Researcher: The site on this DUF302 domain-containing protein from Acinetobacter is mostly beta sheet, with polar and hydrophobic side chains close together. A binder has to cover the greasy parts without leaving polar groups buried and unpaired.

The target sequence is: MKKIFLSSLILFLSSSTFAANCSITYKASETLSSAIEKEGFTFDNYEKLCQRLKQNNAGVSFSTVSQISPYQTTAAVVISLYPIGKIGMTSATTNWIRYDESRTTNAQKSTLYGVAMAGLNDLADDKNQLALMLKQVSEIRTGTK

The starting minibinder, of 63 residues, is: GKKLIDYGKIPDDPEENKEFMEVMKSVIEELPDDPSEETLDILRKVFGEIFMKEYEEYKRENQ

A model of the two together, with the target as the first chain:
């Protein structure tokens, strides 16, 4: 059972995490979607938020504005939740804005990605706002047919 | 130095927060002449009710 047990342990551990890995379902602009596909979700409270969304069959909708001016990059995000498989979004939102003095296309995409991750992390850490928004997801799912 | 500035929550008294007001006015100045309703709605949600007041004031002054 020399080296094979290590391979079996790796495969066994992969199997036990494989089905339980949490992923966030989301809607976003092409620019933000591309950044998320490349970088993933990188915020401290990822697992906490992802589990809450999964338990409620909810997705994240990002509405964004980004601008490059002669001296700054600004990105704003409005985060709504929605019931997966239904039409509608929460009226309650988590909103965030980020300002960066860099003015390149990379800075614009990075600022937009960063503000989206900051907004998600803030939502994950705001028990009252998250509960309110998930309640609205449930109301949309059950009240509109 | 250069700074990364984040606002996740609208200040309780936004007109008394100089940095918040400066960021908001900077965003307004960089808007296109005819921003979409969606863009204005996003910014109103991010900056709060004061955004529309400042935006309309800016438009009035700069036509």
């Amino acid at each position: 059972m020399k080296k094979i047990f290590l391979s079996s342990l790796i495969l066994f551990l992969s199997s036990s995490t494989f089905a339980a890995n949490c992923s966030i379902t989301y809607k976003a602009s092409e620019t933000l979607s591309s950044a998320i596909e490349k970088e993933g979700f990188t915020f401290d409270n990822y697992e906490k938020l992802c589990q809450r969304l999964k338990q409620n069959n909810a997705g994240v909708s990002f509405s964004t504005v980004s601008q490059i001016s002669p001296y700054q990059t600004t990105a704003a995000v409005v985060i709504s939740l929605y019931p997966i498989g239904k039409i509608g979004m929460t009226s309650a939102t988590t909103n965030w804005i980020r300002y960066d003095e860099s003015r390149t296309t990379n800075a614009q995409k990075s600022t937009l990605y960063g503000v989206a991750m900051a907004g998600l992390n803030d939502l994950a850490d705001d028990k009252n706002q998250l509960a309110l928004m998930l309640k609205q997801v449930s109301e949309i799912r059950t009240g509109t047919k | 130095g250069k700074k990364l500035i984040d606002y996740g929550k609208i200040p309780d008294d936004p007109e008394e927060n100089k940095e918040f007001m400066e960021v908001m006015k900077s965003v307004i100045e960089e808007l296109p002449d005819d921003p979409s309703e969606e863009t204005l709605d996003i910014l109103r949600k991010v900056f709060g009710e004061i955004f529309m007041k400042e935006y309309e004031e800016y438009k009035r002054e700069n036509q």

How do they meet?

Modeller: All structures and outcomes here are computed, and none comes from an experiment. A binder strand pairs with the target's backbone at Ile97 and Tyr99. The binder's first helix lies by target Gln67, Ser69, Gln72 and Thr74, while its second covers Val65, Val78 and Ile97. Each variant is compared with the parent sequence, meaning the best design so far.

Researcher: The first round is F47Y, in the binder's second helix. What happens?

Modeller: Computed binding goes down. Phe47 rests against target Ile97, and the tyrosine variant has no reliable placement. The added hydroxyl may be poorly accommodated beside a hydrophobic partner.

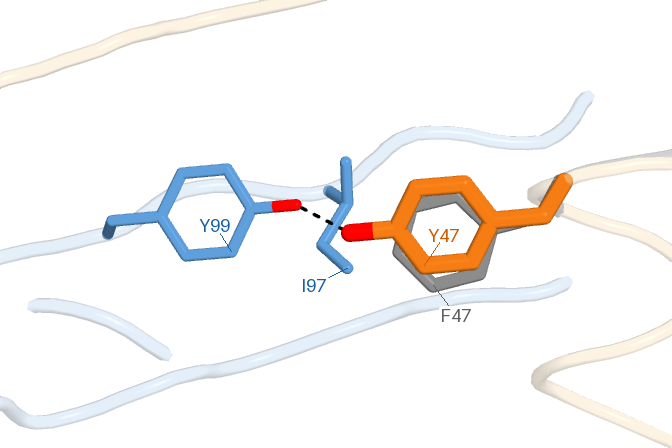
F47Y near target Ile97 and Tyr99, with the old side chain gray, the new one orange and target residues blue. In every panel, a dashed line is a polar contact in that particular model; the text counts only contacts that most of the models share.

Researcher: What about Y7L in the strand, with L43V in the second helix?

Modeller: The pair is predicted to impair binding. Tyr7 makes a backbone hydrogen bond with target Ile97 and packs against it, whereas Leu43 only grazes target Ala76. The variant's position is uncertain. Lost aromatic packing is a plausible cause, but the two substitutions cannot be separated.

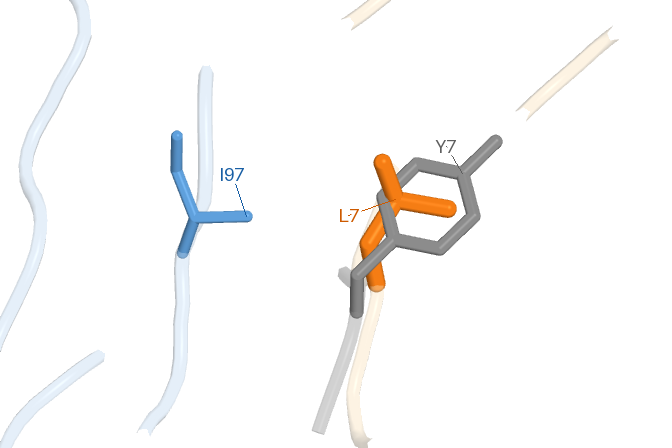
Y7L beside target Ile97.

Researcher: And V46F, in the second helix?

Modeller: That variant is a poorer predicted binder. Val46 contacts target Ile97, and with phenylalanine no convincing complex emerges. There may be too little room for a ring between helix and sheet.

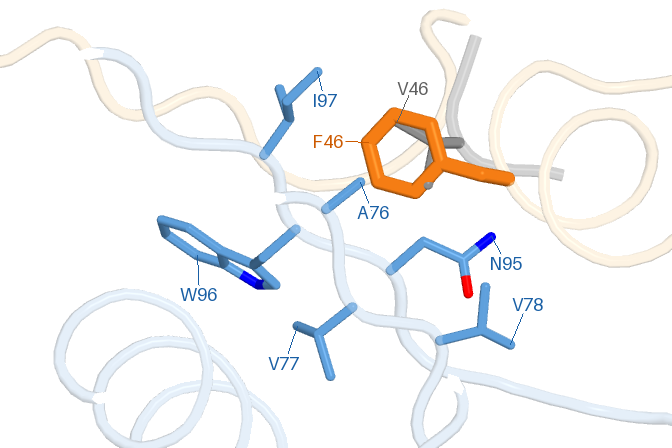
V46F with target Ala76, Val78, Asn95 and Ile97.

Researcher: How does I5K, in the strand, fare?

Modeller: It is predicted to improve binding and enters the parent sequence. Ile5 has packing and a backbone hydrogen bond with target Tyr99, while Lys5 in this model merely brushes target Ile97. Binder Val46 gains contact with target Ala76, but these changes do not clearly explain the improvement.

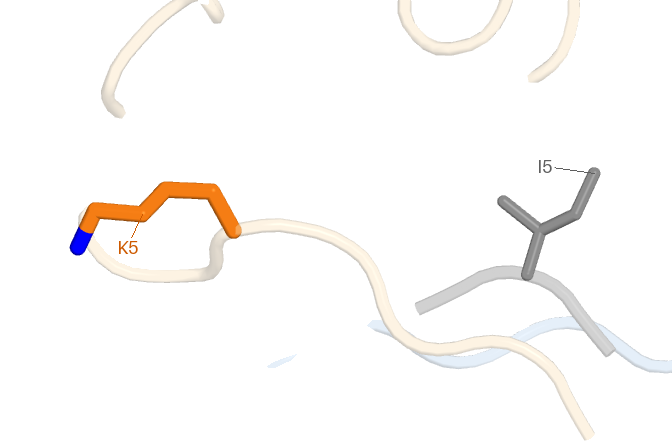
I5K, with the old binder laid onto the new pose and no target residue close enough to draw.

Researcher: What do V23N and S26T do together in the first helix?

Modeller: Computed binding is about the same, so the parent sequence stands. Asn23 lies against target Tyr99 as valine does. Ser26 hydrogen-bonds to target Gln72, whereas Thr26 only skims that residue and Ser69. New packing, of binder Lys5 on target Tyr99 and binder Val46 on target Trp96, may compensate.

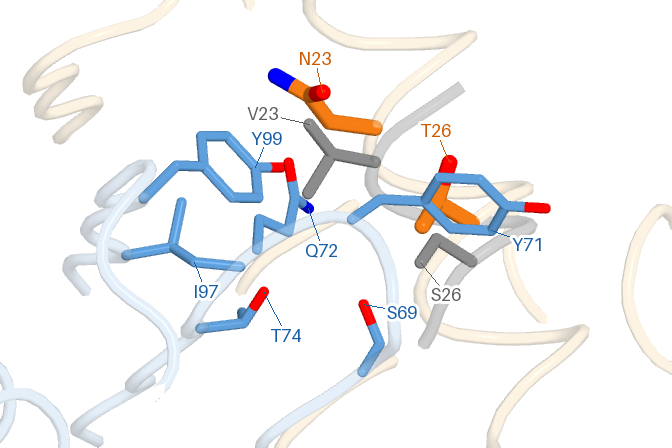
V23N and S26T with target Ser69, Gln72 and Tyr99.

Researcher: Next is D6E in the strand, with I42T in the second helix.

Modeller: This design is predicted to bind worse. Asp6 touches target Asn95 and Trp96 and sits near the like-charged Asp122. Glu6 keeps Trp96 and forms a salt bridge with target Arg98, which looks favorable. However, Ile42 spans target Ser63, Thr64, Val65 and Val78, and Thr42 retains only Thr64 and Val65. That loss is the likelier cause, though it is not isolated.

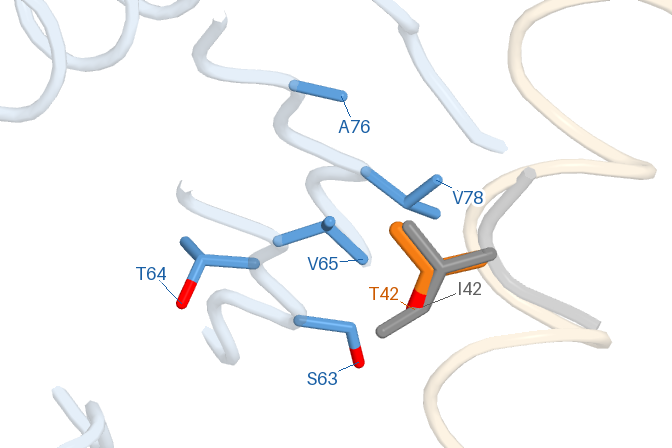
I42T with target Ser63, Thr64, Val65 and Val78.

Researcher: What does S26D do in the first helix?

Modeller: Computed binding goes up, and Asp26 is carried forward. It keeps serine's hydrogen bond to target Gln72, packs against that residue and adds a hydrogen bond to target Ser69. A carboxylate seems well suited to bridging these donors. Binder Lys5 also gains packing with target Tyr99.

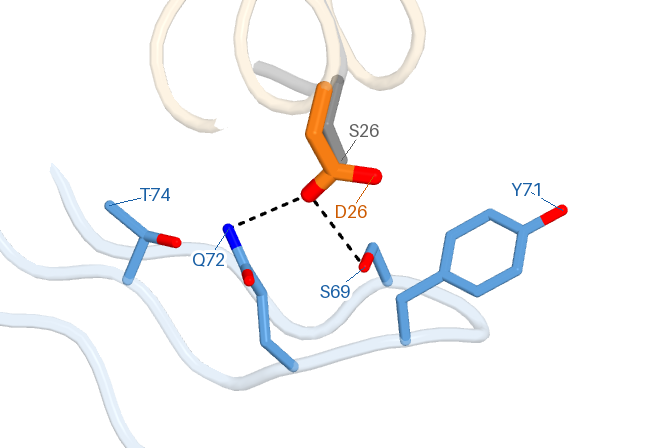
S26D with target Ser69, Tyr71 and Gln72.

Researcher: Back in the second helix, what about F47V?

Modeller: It is a far poorer predicted binder. Phenylalanine reaches target Ile97, but valine holds no lasting contact, probably because it is too short. Binder Val27 also loses its backbone hydrogen bond with target Gln67.

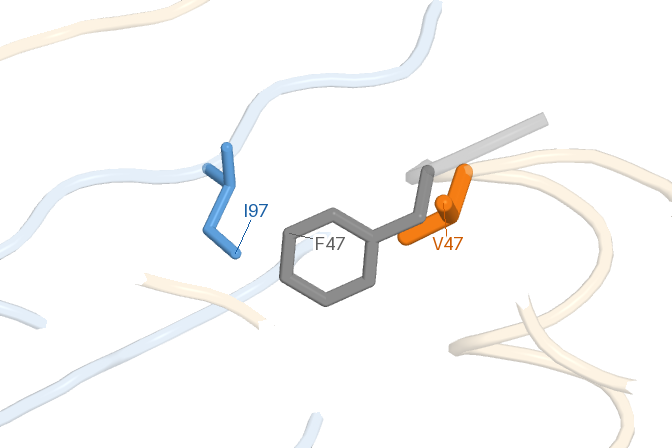
F47V beside target Ile97.

Researcher: And K45Y, in the same helix?

Modeller: Computed binding drops sharply. Lys45 lies against target Val78 and has a backbone hydrogen bond with target Asn95. The variant cannot be placed with confidence, so it is only an inference that a flexible chain fits where a rigid ring does not.

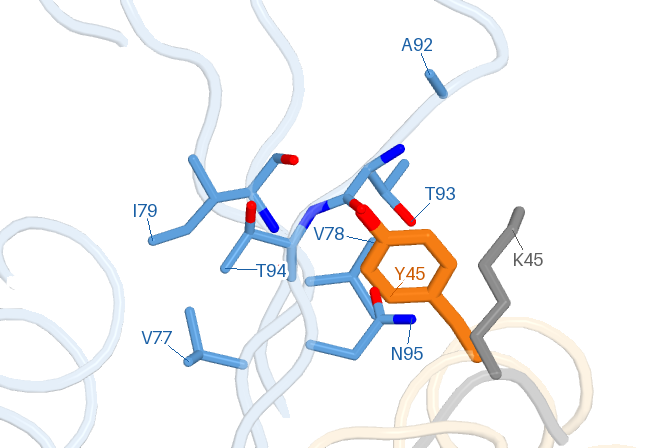
K45Y laid onto the earlier design's pose, with target Val78, Thr93, Thr94 and Asn95.

Researcher: What follows from I42Y?

Modeller: It is predicted to impair binding severely. Ile42 fits against target Ser63, Thr64, Val65 and Val78, and tyrosine yields no dependable arrangement. Its ring is probably too large for that patch.

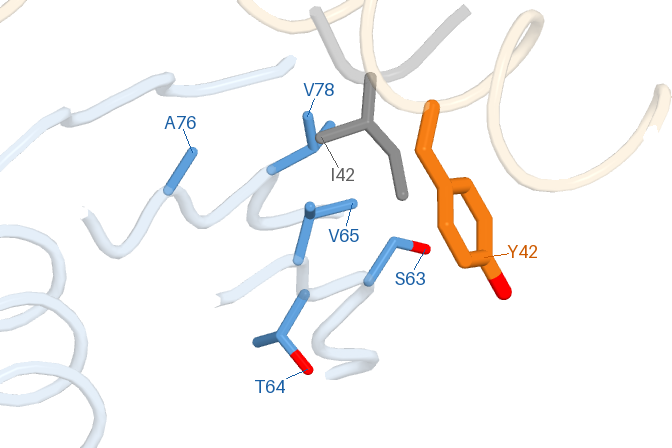
I42Y with target Ser63, Thr64, Val65 and Val78.

Researcher: This round pairs E30N in the first helix with V46A in the second.

Modeller: The result is a better predicted binder, and both join the parent sequence. Asn30 keeps glutamate's contact with target Ser69 and adds a backbone hydrogen bond with target Gln67. Ala46 gives up target Ala76 but still meets Ile97. Either the hydrogen bond or an easier fit of the smaller side chain could be responsible.

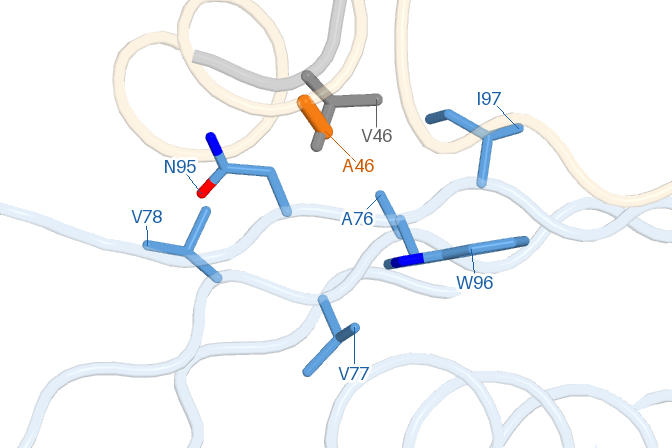
V46A with target Ala76, Val78, Asn95 and Ile97.

Researcher: How about V23M with I42Q, again one in each helix?

Modeller: Computed binding falls a long way. Met23 extends valine's contact with target Tyr99 to Thr74 and Ile97. Gln42 hydrogen-bonds to target Ser63 but abandons Thr64, Val65 and Val78. Binder Tyr7 and Thr39 lose their packing and Lys45 its hydrogen bond, although Lys9 gains a salt bridge to target Asp122 and Ala46 a backbone hydrogen bond with target Asn95. A polar residue at 42 may unsettle the interface, but Met23 could contribute.

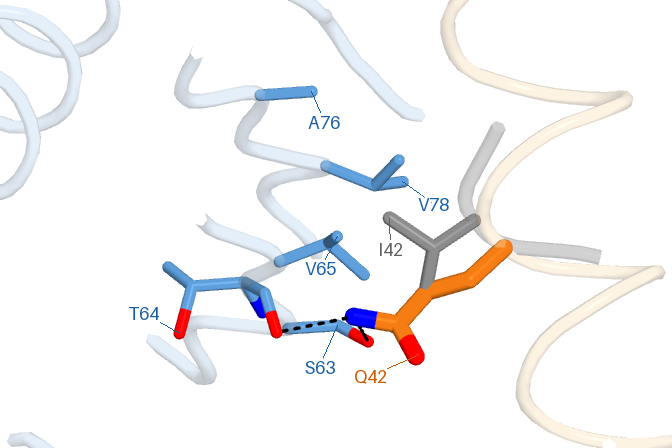
I42Q with target Ser63, Thr64, Val65 and Val78.

Researcher: What does A46H do in the second helix?

Modeller: The variant is predicted to bind much worse. Ala46 sits against target Ile97, and histidine leaves the binder without a trustworthy position. As with phenylalanine here, crowding is a likely reason.

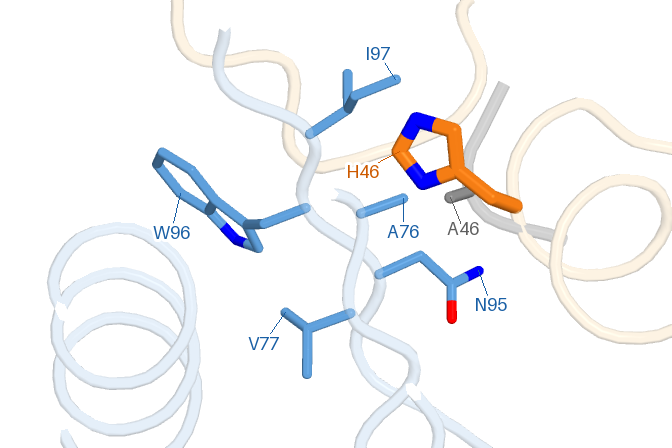
A46H with target Ala76, Asn95, Trp96 and Ile97.

Researcher: And next to it, F47M?

Modeller: Computed binding goes down. Methionine still reaches target Ile97, but binder Ala46 no longer does. Taken with tyrosine and valine, this suggests that the position favors a flat, wholly nonpolar ring.

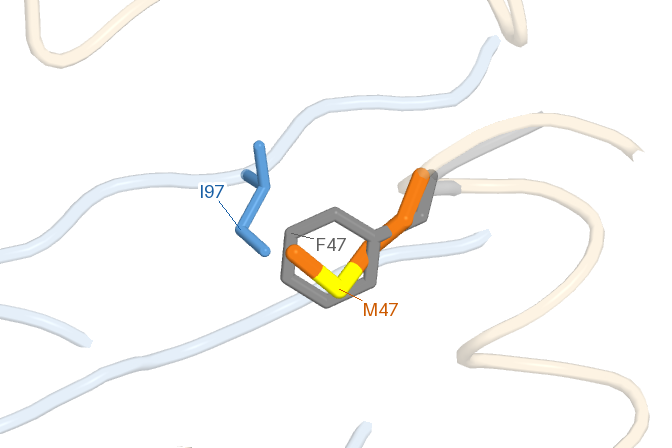
F47M beside target Ile97.

Researcher: How does I42V compare?

Modeller: Predicted binding is essentially unchanged, and Ile42 stays. Valine keeps target Ser63, Thr64, Val65 and Val78 and also touches Ala76. Both side chains are branched and nonpolar, which appears to be what this patch needs.

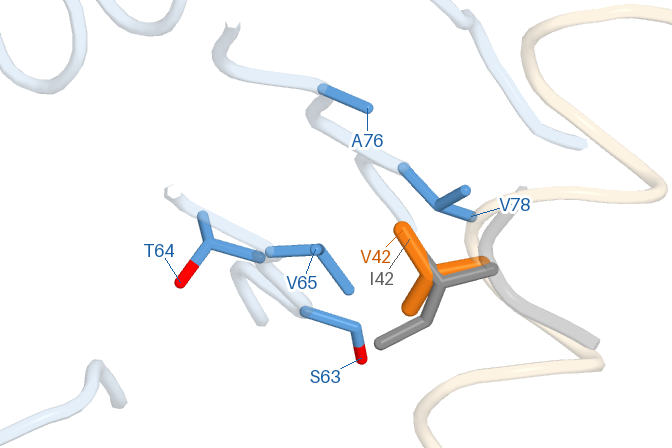
I42V with target Ser63, Thr64, Val65, Ala76 and Val78.

Researcher: In the first helix, what about V23Y?

Modeller: It makes a poorer predicted binder. Tyr23 keeps target Tyr99 and adds Gln72, and binder Leu4 gains target Asp100. Yet binder Asp26 loses its packing against Gln72, and binder Leu43 leaves target Val65. The larger ring may make its contact at its neighbors' expense.

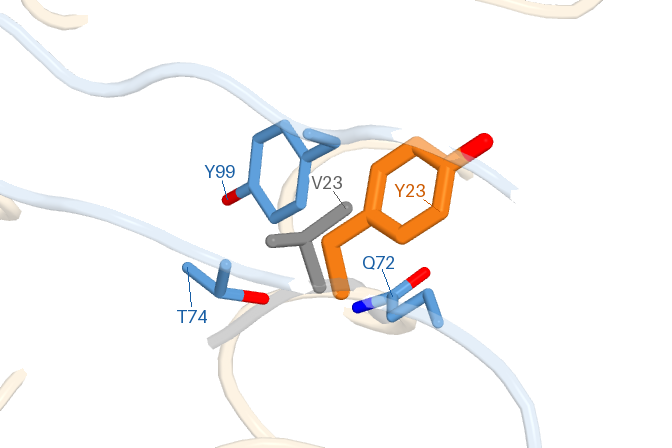
V23Y with target Gln72, Thr74 and Tyr99.

Researcher: And E19W with N30R, both in that helix?

Modeller: Together they are predicted to impair binding greatly. Trp19 stays against target Tyr99 but lacks glutamate's hydrogen bond to it. Arg30 touches target Gln67, Ser69 and Pro70, without the backbone hydrogen bond that Asn30 has with Gln67. In the binder's strand, Leu4 and Asp6 lose packing with target Arg98, and Lys5 with Tyr99. These losses may explain the fall, but neither substitution can be singled out.

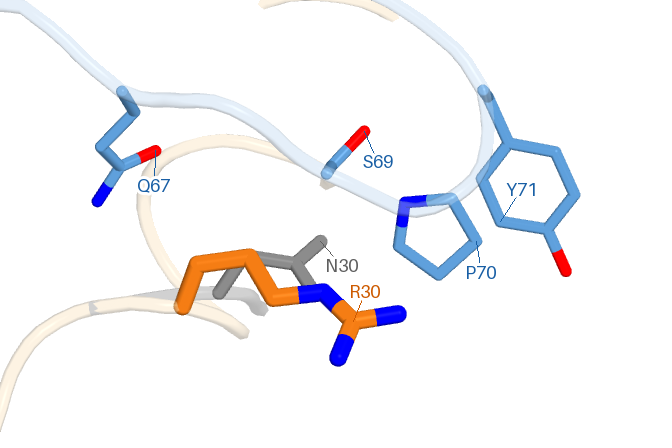
N30R with target Gln67, Ser69 and Pro70.

Researcher: What about V27F in the first helix, with T39V in the second?

Modeller: Computed binding stays about level, and neither is kept. Phe27 preserves valine's contacts with target Gln67 and Thr74 and extends to Val65, which Val39 touches more lightly than threonine does. Binder Asn30 gains packing with Gln67, while Asp26 loses it with target Gln72. The gains and losses may cancel.

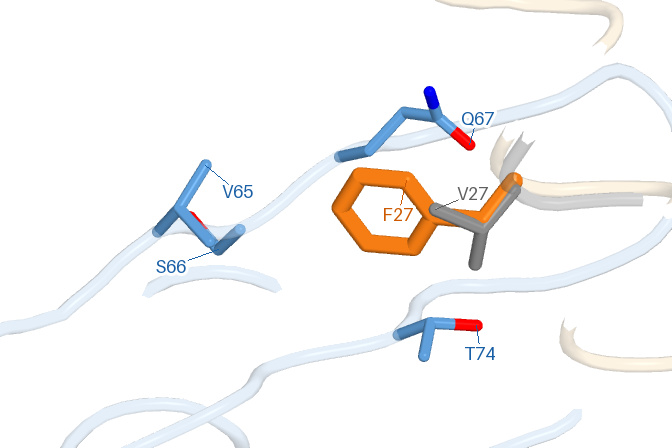
V27F with target Val65, Gln67 and Thr74.

Researcher: How does L4I in the strand fare with N30W in the first helix?

Modeller: This variant is predicted to bind better and becomes the parent sequence. Ile4 keeps leucine's contact with target Arg98 and adds Asp100. Trp30 retains the backbone hydrogen bond with target Gln67 and the contact with Ser69, and reaches Pro70, whose ring may suit an aromatic partner. Binder Val23 gains a backbone hydrogen bond with target Gln72 and Asp26 meets target Tyr71, though Asp6 loses packing with Arg98. The credit belongs to the pair.

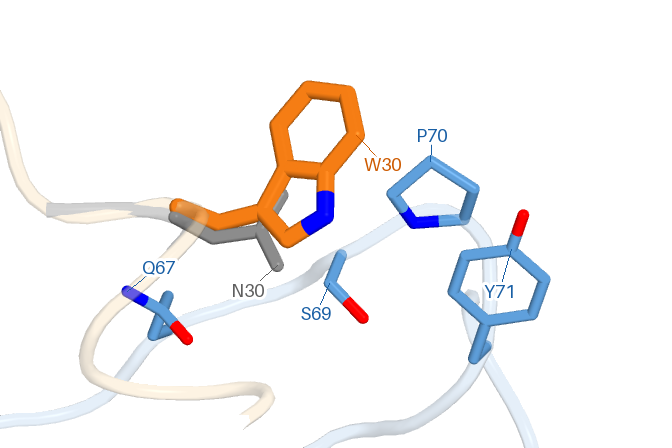
N30W with target Gln67, Ser69, Pro70 and Tyr71.

Researcher: Which design ranks best overall?

Modeller: The one carrying L4I, I5K, S26D, E30W and V46A. It is a far better predicted binder than the start, and its interface is modelled with confidence.

Its sequence is: GKKIKDYGKIPDDPEENKEFMEVMKDVIEWLPDDPSEETLDILRKAFGEIFMKEYEEYKRENQ

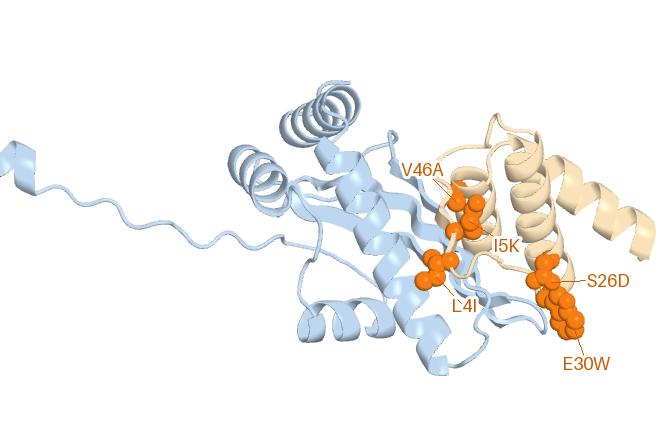
The whole final complex, with the target pale blue, the binder pale orange and the side chains that differ from the start as orange spheres.

Researcher: What does this target want from a binder, then?

Modeller: The predictions favor a strand that extends the target's sheet, with binder Lys3, Lys5 and Tyr7 pairing through the backbone with target Glu101, Tyr99 and Ile97. Lysine is preferred to isoleucine at position 5, and binder Ile4 and Asp6 engage target Arg98 by packing and a salt bridge.

In the first helix, they favor aspartate at 26 to bridge target Ser69 and Gln72, and a compact residue over tyrosine at 23. Tryptophan at 30 fits beside target Pro70, although its support comes only from a paired substitution.

The second helix appears the most demanding. It does best with isoleucine or valine at 42 over target Val65 and Val78, lysine at 45, and a small residue at 46 beside phenylalanine at 47, both against target Ile97. The predictions argue against rings at 42, 45 and 46, against shorter, more flexible or hydroxylated replacements for Phe47 and, less certainly, against polar side chains at 42.